The target was an acyl-CoA-binding protein from a Flavobacteriaceae bacterium, with this sequence: MYITEVDLNRDFTSAVHFVNSYKEPIQPDILLRLYAYYRVASQNTSHSKKSEEPIIKAFKFNAILQVLHMDSAEAKKNYVELVREEFDFNKS

The starting design was an 86-residue helical minibinder: SEEILKELLENIKIIKKRIKKTKKSNPEAGEIAWKIFKENIGDLEKVKKAFEGKDEKGPQEILKTIQILKLILLKNNPELQEKLRQ

Predicted structure:
Amino acid sequence: MYITEVDLNRDFTSAVHFVNSYKEPIQPDILLRLYAYYRVASQNTSHSKKSEEPIIKAFKFNAILQVLHMDSAEAKKNYVELVREEFDFNKS
Amino acid sequence: SEEILKELLENIKIIKKRIKKTKKSNPEAGEIAWKIFKENIGDLEKVKKAFEGKDEKGPQEILKTIQILKLILLKNNPELQEKLRQ
Repeated sequence: MYITEVDLNRDFTSAVHFVNSYKEPIQPDILLRLYAYYRVASQNTSHSKKSEEPIIKAFKFNAILQVLHMDSAEAKKNYVELVREEFDFNKS
Repeated sequence: SEEILKELLENIKIIKKRIKKTKKSNPEAGEIAWKIFKENIGDLEKVKKAFEGKDEKGPQEILKTIQILKLILLKNNPELQEKLRQ
């Protein structure tokens, strides 16, 4: 449970850095969910890569649509939870 | 909105193309995906009406179908998994 937005932002930033530095294969469904949560959480208008295959763009678009209802804070919470569940992030 | 529906319909066409390619390289997986596609989102006019009719279940079922097809295609096309990471 997050009491403050500062604590949530810290955990979110840490989780994003963890995923960006993770060197092992990640299941595609998990990657797409992380991508979608990140896009909604960030509230940015970043564009997809110019040379990205149409099918990859289609998968990313679909993933974002499934979580488009979330506000930024909810998306951050879901991102952190997914990383914790799938990568032993914060397990002792 | 109208731009979301337009992109969705284009993406359905892109998914159809990929299913046909998958039927060549992995016929069993491709045929499963093709059956799901044809039964649920193969009629683009029906998809369009579902989003225009303001029936929340209609759009949700279409997005769920696309999610299922996505998982089948990703599992059976390993090169796509690598491209997602890039």

Binder helix 1 lay along the target helix running from Pro54 to Leu65. Helix 4 reached across target Asp29, Phe59 and Gln66, while helix 5 and the tail covered the surface around target Pro28 and Ile56. All structures and binding outcomes here were computed, and none has experimental support. Each mutant was built on, and compared with, the incumbent, the best design so far.

The first mutant changed binder Leu8 to Ala in helix 1, where the leucine only grazed target Phe61. Predicted affinity was reduced. Alanine kept that marginal contact, so the interface offered little explanation; the leucine may have supported the binder's own fold.

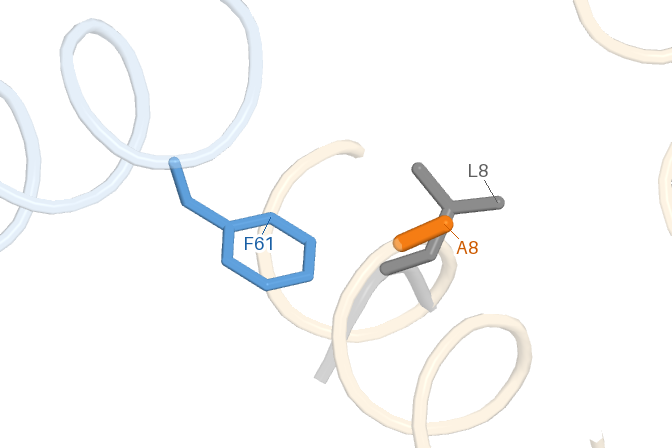
Leu8 to Ala near target Phe61, with the old side chain gray, the new one orange and target residues blue. The close-ups each come from a single predicted structure, whose polar contacts are dashed; some don't hold up in repeat predictions, and the text doesn't count them.

In binder helix 4, Leu73 to Phe was paired with Leu74 to Tyr. Both leucines touched target Phe59, and Leu74 also met Pro28. The computed binding verdict worsened. The rings additionally reached target Ile55 and Leu32, but binder Gln67 and Leu71 lost hold of target Asp29. The added bulk may have shifted the helix.

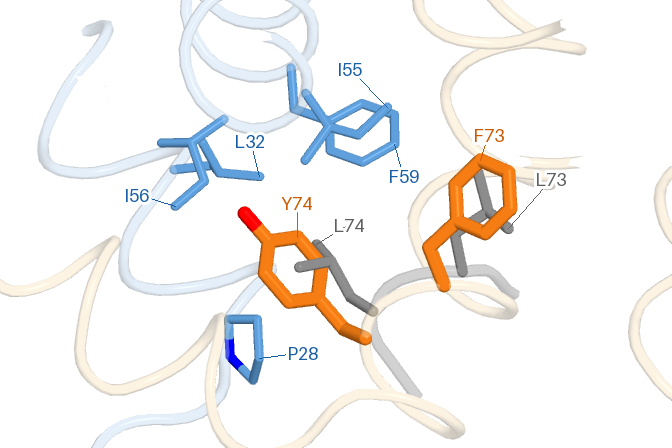
Leu73 to Phe and Leu74 to Tyr, with target Pro28, Leu32, Ile55 and Phe59.

Binder Lys83 to Met, in helix 5, came with Arg85 to Trp in the tail. The lysine formed a salt bridge with target Glu53, and the arginine hydrogen-bonded to the backbone of target Val19 and Tyr22. Modelled engagement persisted about unchanged. Those polar links vanished, but methionine stayed against target Glu53 and Ile56, and tryptophan lay along the Lys23 to Ile26 loop. Buried surface perhaps compensated.

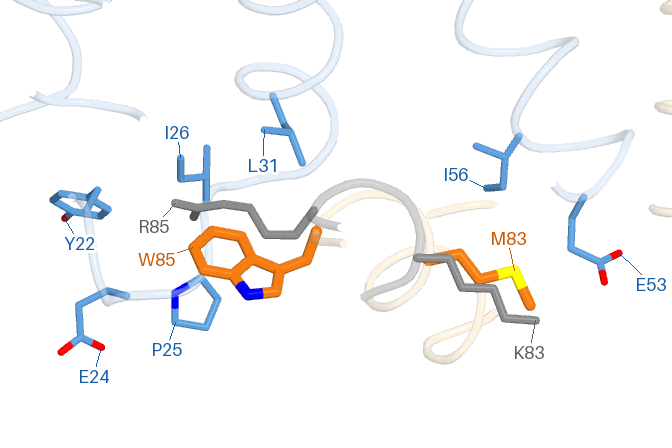
Lys83 to Met and Arg85 to Trp, with target Glu53, Ile56 and the loop around Pro25.

Next came binder Ile14 to Val and Lys70 to Arg. Ile14, in helix 1, rested on target Pro54 and Ile55, and Lys70, in helix 4, on Leu32 and Phe59. Predicted recognition was better, and this mutant became the incumbent. Both positions kept their partners, and arginine added a salt bridge to target Asp29, which binder Gln67 released. Its broad guanidinium group suits a carboxylate, though the valine may have contributed too.

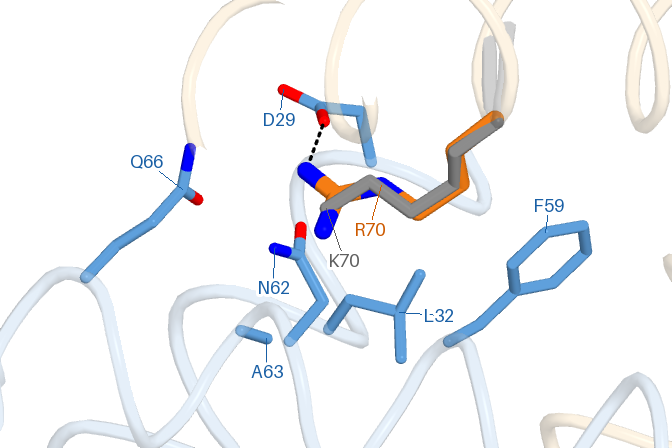
Lys70 to Arg, with target Asp29, Leu32 and Phe59.

Binder Glu7 to Asn was combined with Gln67 to His. In the incumbent, Glu7 of helix 1 hydrogen-bonded to target His47 and touched Phe61, while Gln67 of helix 4 bonded to target Gln66. Predicted affinity was essentially unchanged. Asparagine retained only Phe61, and histidine moved its hydrogen bond to target Asp29, suggesting some freedom in these polar pairings.

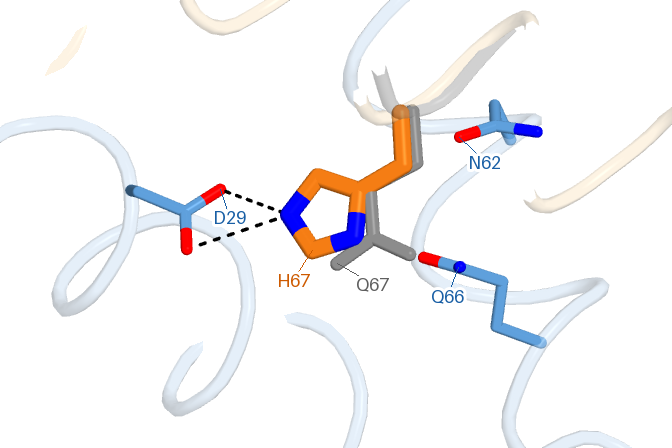
Gln67 to His, with target Asp29, Asn62 and Gln66.

Another mutant took binder Glu7 to Tyr and Leu8 to Trp, replacing the partner of target His47 and its neighbour at the edge of Phe61. The computed verdict was worse. Tyrosine touched both target residues without the hydrogen bond, and tryptophan reached target Leu65, which binder Ile4 lost. The rings seemed to displace contacts as much as add them.

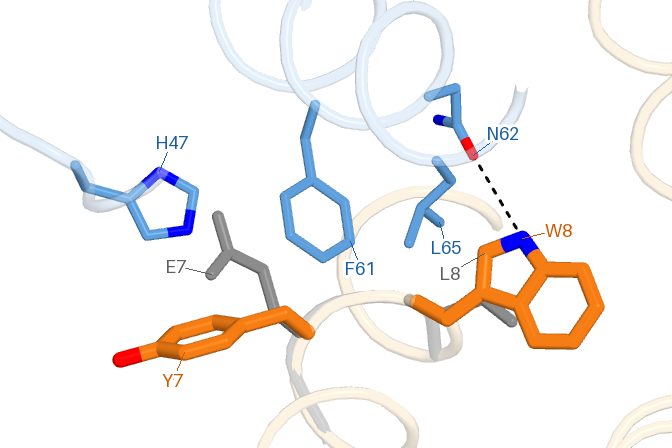
Glu7 to Tyr and Leu8 to Trp, with target His47, Phe61 and Leu65.

Binder Leu63 to His altered a helix 4 residue that lay against target Leu65 and Gln66, with a backbone hydrogen bond to the latter. Modelled engagement held about level. Histidine kept both neighbours and bonded to target Asn62 instead, so this partly polar site apparently accepted a polar ring.

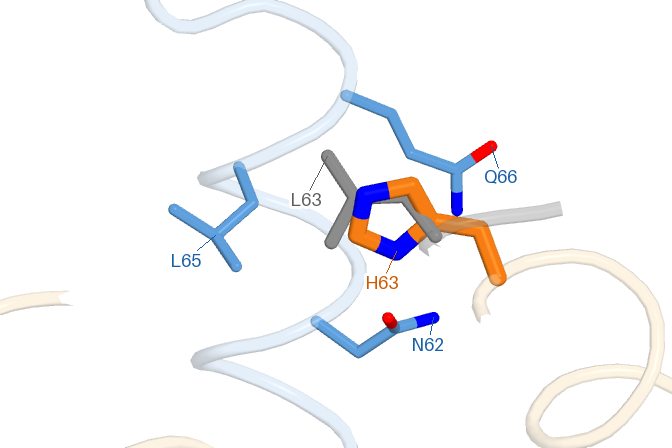
Leu63 to His, with target Asn62, Leu65 and Gln66.

Binder Lys64 to Thr and Gln67 to Thr shortened helix 4 side chains facing target Gln66, which the lysine brushed and the glutamine hydrogen-bonded. Predicted recognition was intact, with no clear gain. Thr64 made no lasting contact, while Thr67 bonded to target Asn62 and Gln66. A short polar group evidently could reach these amides.

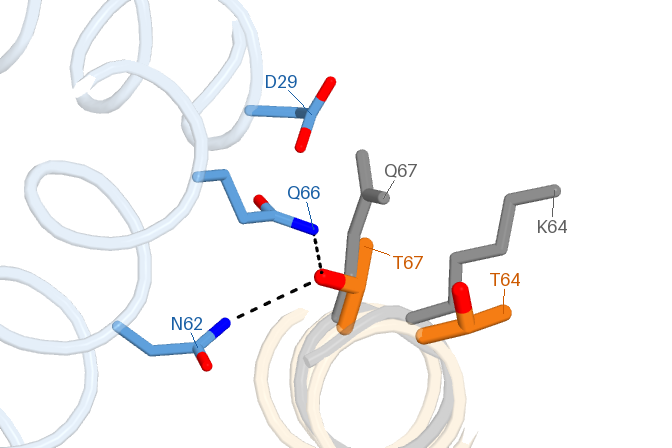
Lys64 to Thr and Gln67 to Thr, with target Asp29, Asn62 and Gln66.

Binder Ile4 to Val trimmed a residue near the start of helix 1 that touched target Phe61 and Leu65. Expected affinity stayed about the same. Valine kept only Leu65, implying that this Phe61 contact mattered little.

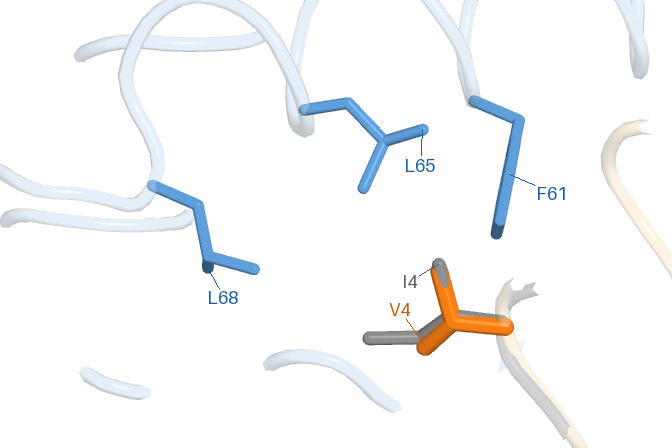
Ile4 to Val, with target Phe61, Leu65 and Leu68.

Binder Glu7 to Ala was joined by Leu84 to Phe. Glu7 bonded to target His47, and Leu84 of helix 5 nestled among target Pro28, Leu32 and Ile56. The binding verdict, as modelled, worsened. Alanine lost His47, while phenylalanine additionally reached target Leu31 and Phe59. Since the His47 bond had gone without penalty in the Asn7 mutant, crowding at position 84 was plausible, though neither mutation was tested alone.

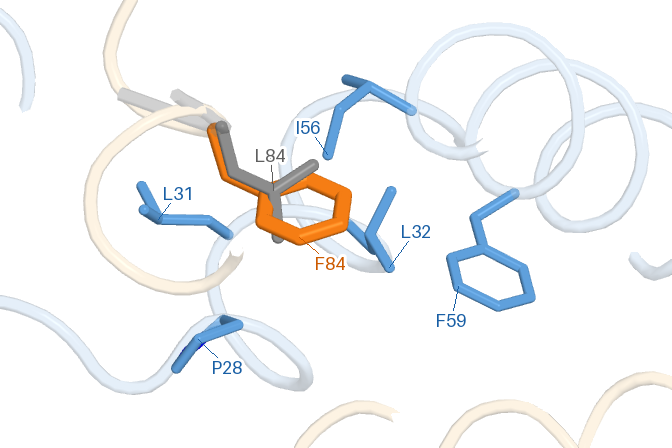
Leu84 to Phe, with target Pro28, Leu31, Leu32, Ile56 and Phe59.

Binder Leu63 to Tyr returned to the position beside target Leu65 and Gln66. Computed engagement remained much as before. Tyrosine stayed against Leu65, with backbone hydrogen bonds to target Asn62 and Gln66. As with histidine, there seemed to be room for a ring but little reward.

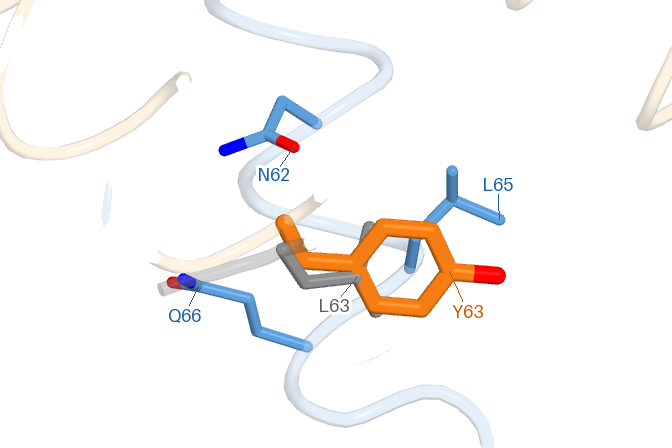
Leu63 to Tyr, with target Asn62, Leu65 and Gln66.

Binder Asn11 to Ala accompanied Arg70 to Leu. Asn11 of helix 1 touched target Ala58, while Arg70 paired with target Asp29 and lay over Leu32 and Phe59. Predicted recognition was poorer. Alanine kept Ala58, but leucine met only Phe59 and Asn62, and binder Leu73 and Leu84 lost contact with target Phe59 and Pro28, respectively. A branched, nonpolar side chain may have fitted this spot badly, although the alanine could share the blame.

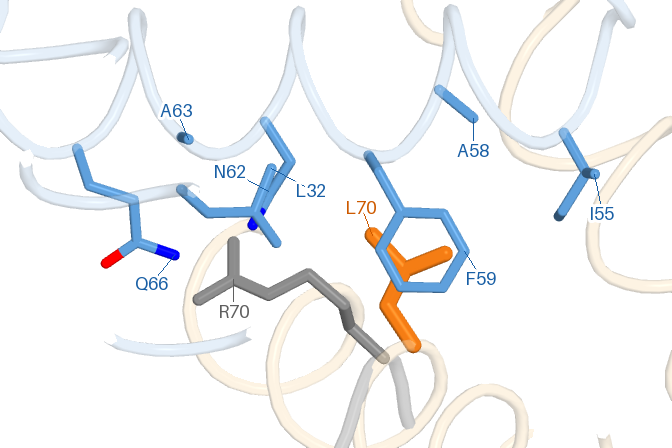
Arg70 to Leu, with target Leu32, Phe59 and Asn62.

Binder Ile15 to Glu was tried with Arg85 to Tyr. Ile15 of helix 1 skimmed target Ile55, and Arg85 bonded to the backbone of target Val19, Tyr22 and Glu24. Predicted affinity was sharply reduced. Glutamate found no stable partner, and tyrosine traded the arginine's bonds for the backbone of target Ile26. Because the Trp85 mutant had tolerated losing such bonds, a charge at largely nonpolar position 15 was suspect, but the two effects were not separated.

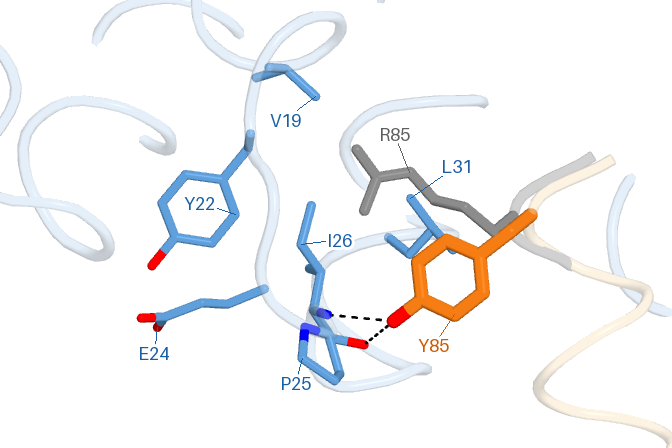
Arg85 to Tyr, with target Val19, Tyr22, Glu24, Pro25 and Ile26.

Binder Arg70 to Gln, at the salt bridge with target Asp29, was paired with Gln86 to Arg at the terminus, which had no regular target contact. The computed verdict was steady. Gln70 touched target Phe59 and Asn62, and Arg86 only brushed target Lys49. The salt bridge thus looked dispensable, perhaps offset by new contacts from binder Leu80 and Leu84 to target Phe59 and Lys60.

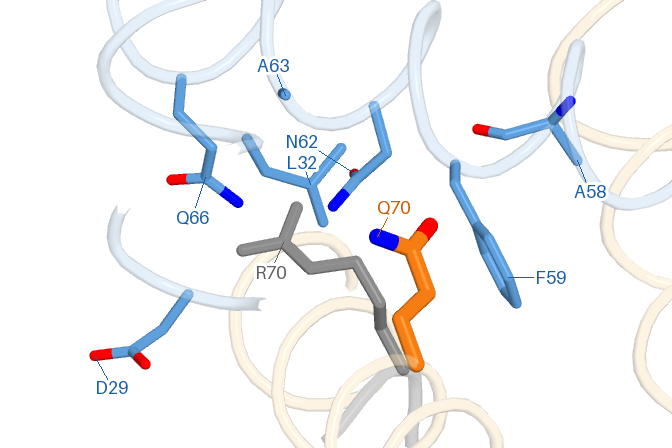
Arg70 to Gln, with target Asp29, Leu32, Phe59 and Asn62.

Binder Leu74 to Met changed the helix 4 residue lying against target Pro28 and Phe59. Modelled engagement intensified, making this mutant the incumbent. Methionine kept the same partners, while binder Leu63 gained a backbone hydrogen bond to target Asn62, and binder Gln67 and Leu71 lost their links to target Gln66 and Asp29. The flexible, unbranched side chain probably fitted the hydrophobic patch more comfortably.

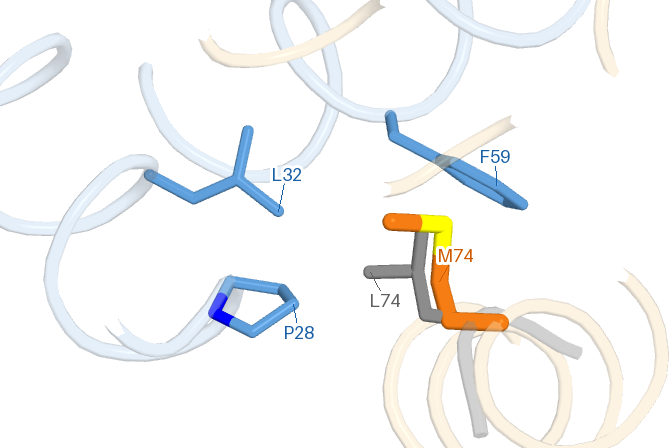
Leu74 to Met, with target Pro28, Leu32 and Phe59.

Binder Ile15 to Val shortened a residue now at the fringe of target Ile55 and Phe59. Recognition was predicted to be about the same. Valine kept both faint contacts, consistent with a smaller hydrophobic residue being sufficient.

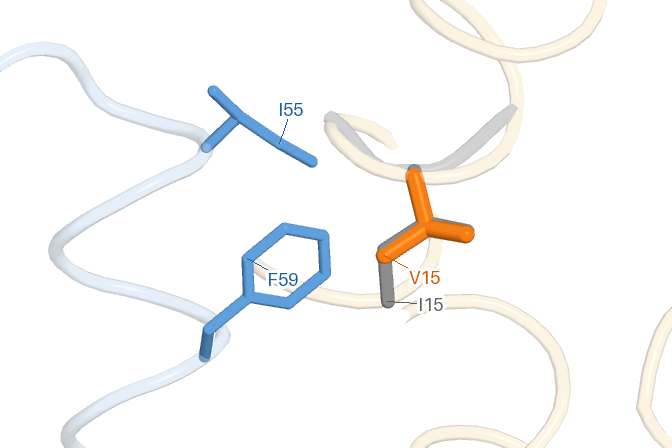
Ile15 to Val, with target Ile55 and Phe59.

Binder Leu63 to Tyr was then combined with Gln67 to Asp. Leu63 lay against target Leu65 and Gln66, while Gln67 by now only skirted Asn62 and Gln66. Predicted affinity improved, and the mutant became the incumbent. Tyrosine preserved the leucine's contacts, and aspartate hydrogen-bonded to both target amides, a natural role for a carboxylate. Tyrosine alone had been neutral, which pointed toward the aspartate or the pairing, although that earlier test lacked Met74.

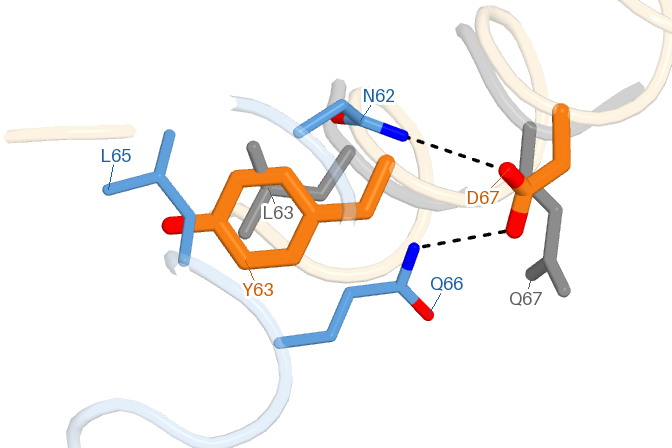
Leu63 to Tyr and Gln67 to Asp, with target Asn62, Leu65 and Gln66.

This was the best design overall, carrying Val14, Tyr63, Asp67, Arg70 and Met74. It was predicted to bind far better than the start, with a confidently modelled interface. Its sequence was: SEEILKELLENIKVIKKRIKKTKKSNPEAGEIAWKIFKENIGDLEKVKKAFEGKDEKGPQEIYKTIDILRLILMKNNPELQEKLRQ

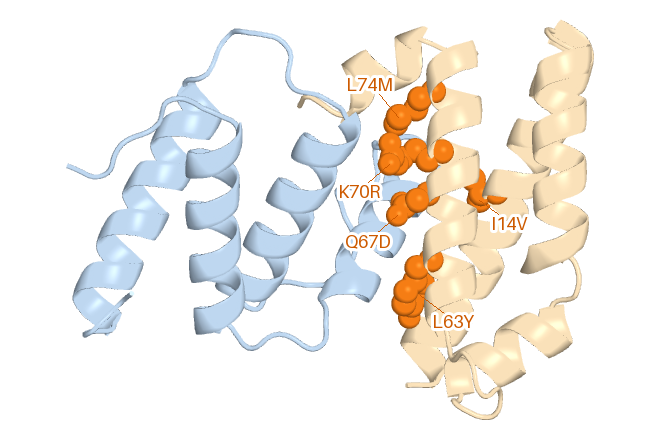
The final complex, with the target pale blue, the binder pale orange and the mutated side chains as orange spheres.

The predictions favored a binder that covered target Pro28, Leu32, Ile55, Ile56 and Phe59 with moderately sized hydrophobic side chains: methionine at binder position 74, the clearest single gain, along with leucine at 84 and small branched residues at 14 and 15. Target Asn62 and Gln66 suited a short hydrogen-bond acceptor at 67, beside a tolerant position 63. Position 70 did best with a long, polar-tipped side chain, although the final Arg70 lay on target Leu32 and Phe59 without its Asp29 salt bridge. At the rim, binder Arg18 and Lys83 paired with target Glu53, and Arg85 held the target's loop backbone, but a mutant lacking those links fared about as well.

The predictions disfavored alanine at binder position 8. More tentatively, since these came as paired mutations, they argued against aromatic rings at 7 and 8, at 73 and 74, or at 84, against leucine at 70 with alanine at 11, and most strongly against glutamate at 15 with tyrosine at 85.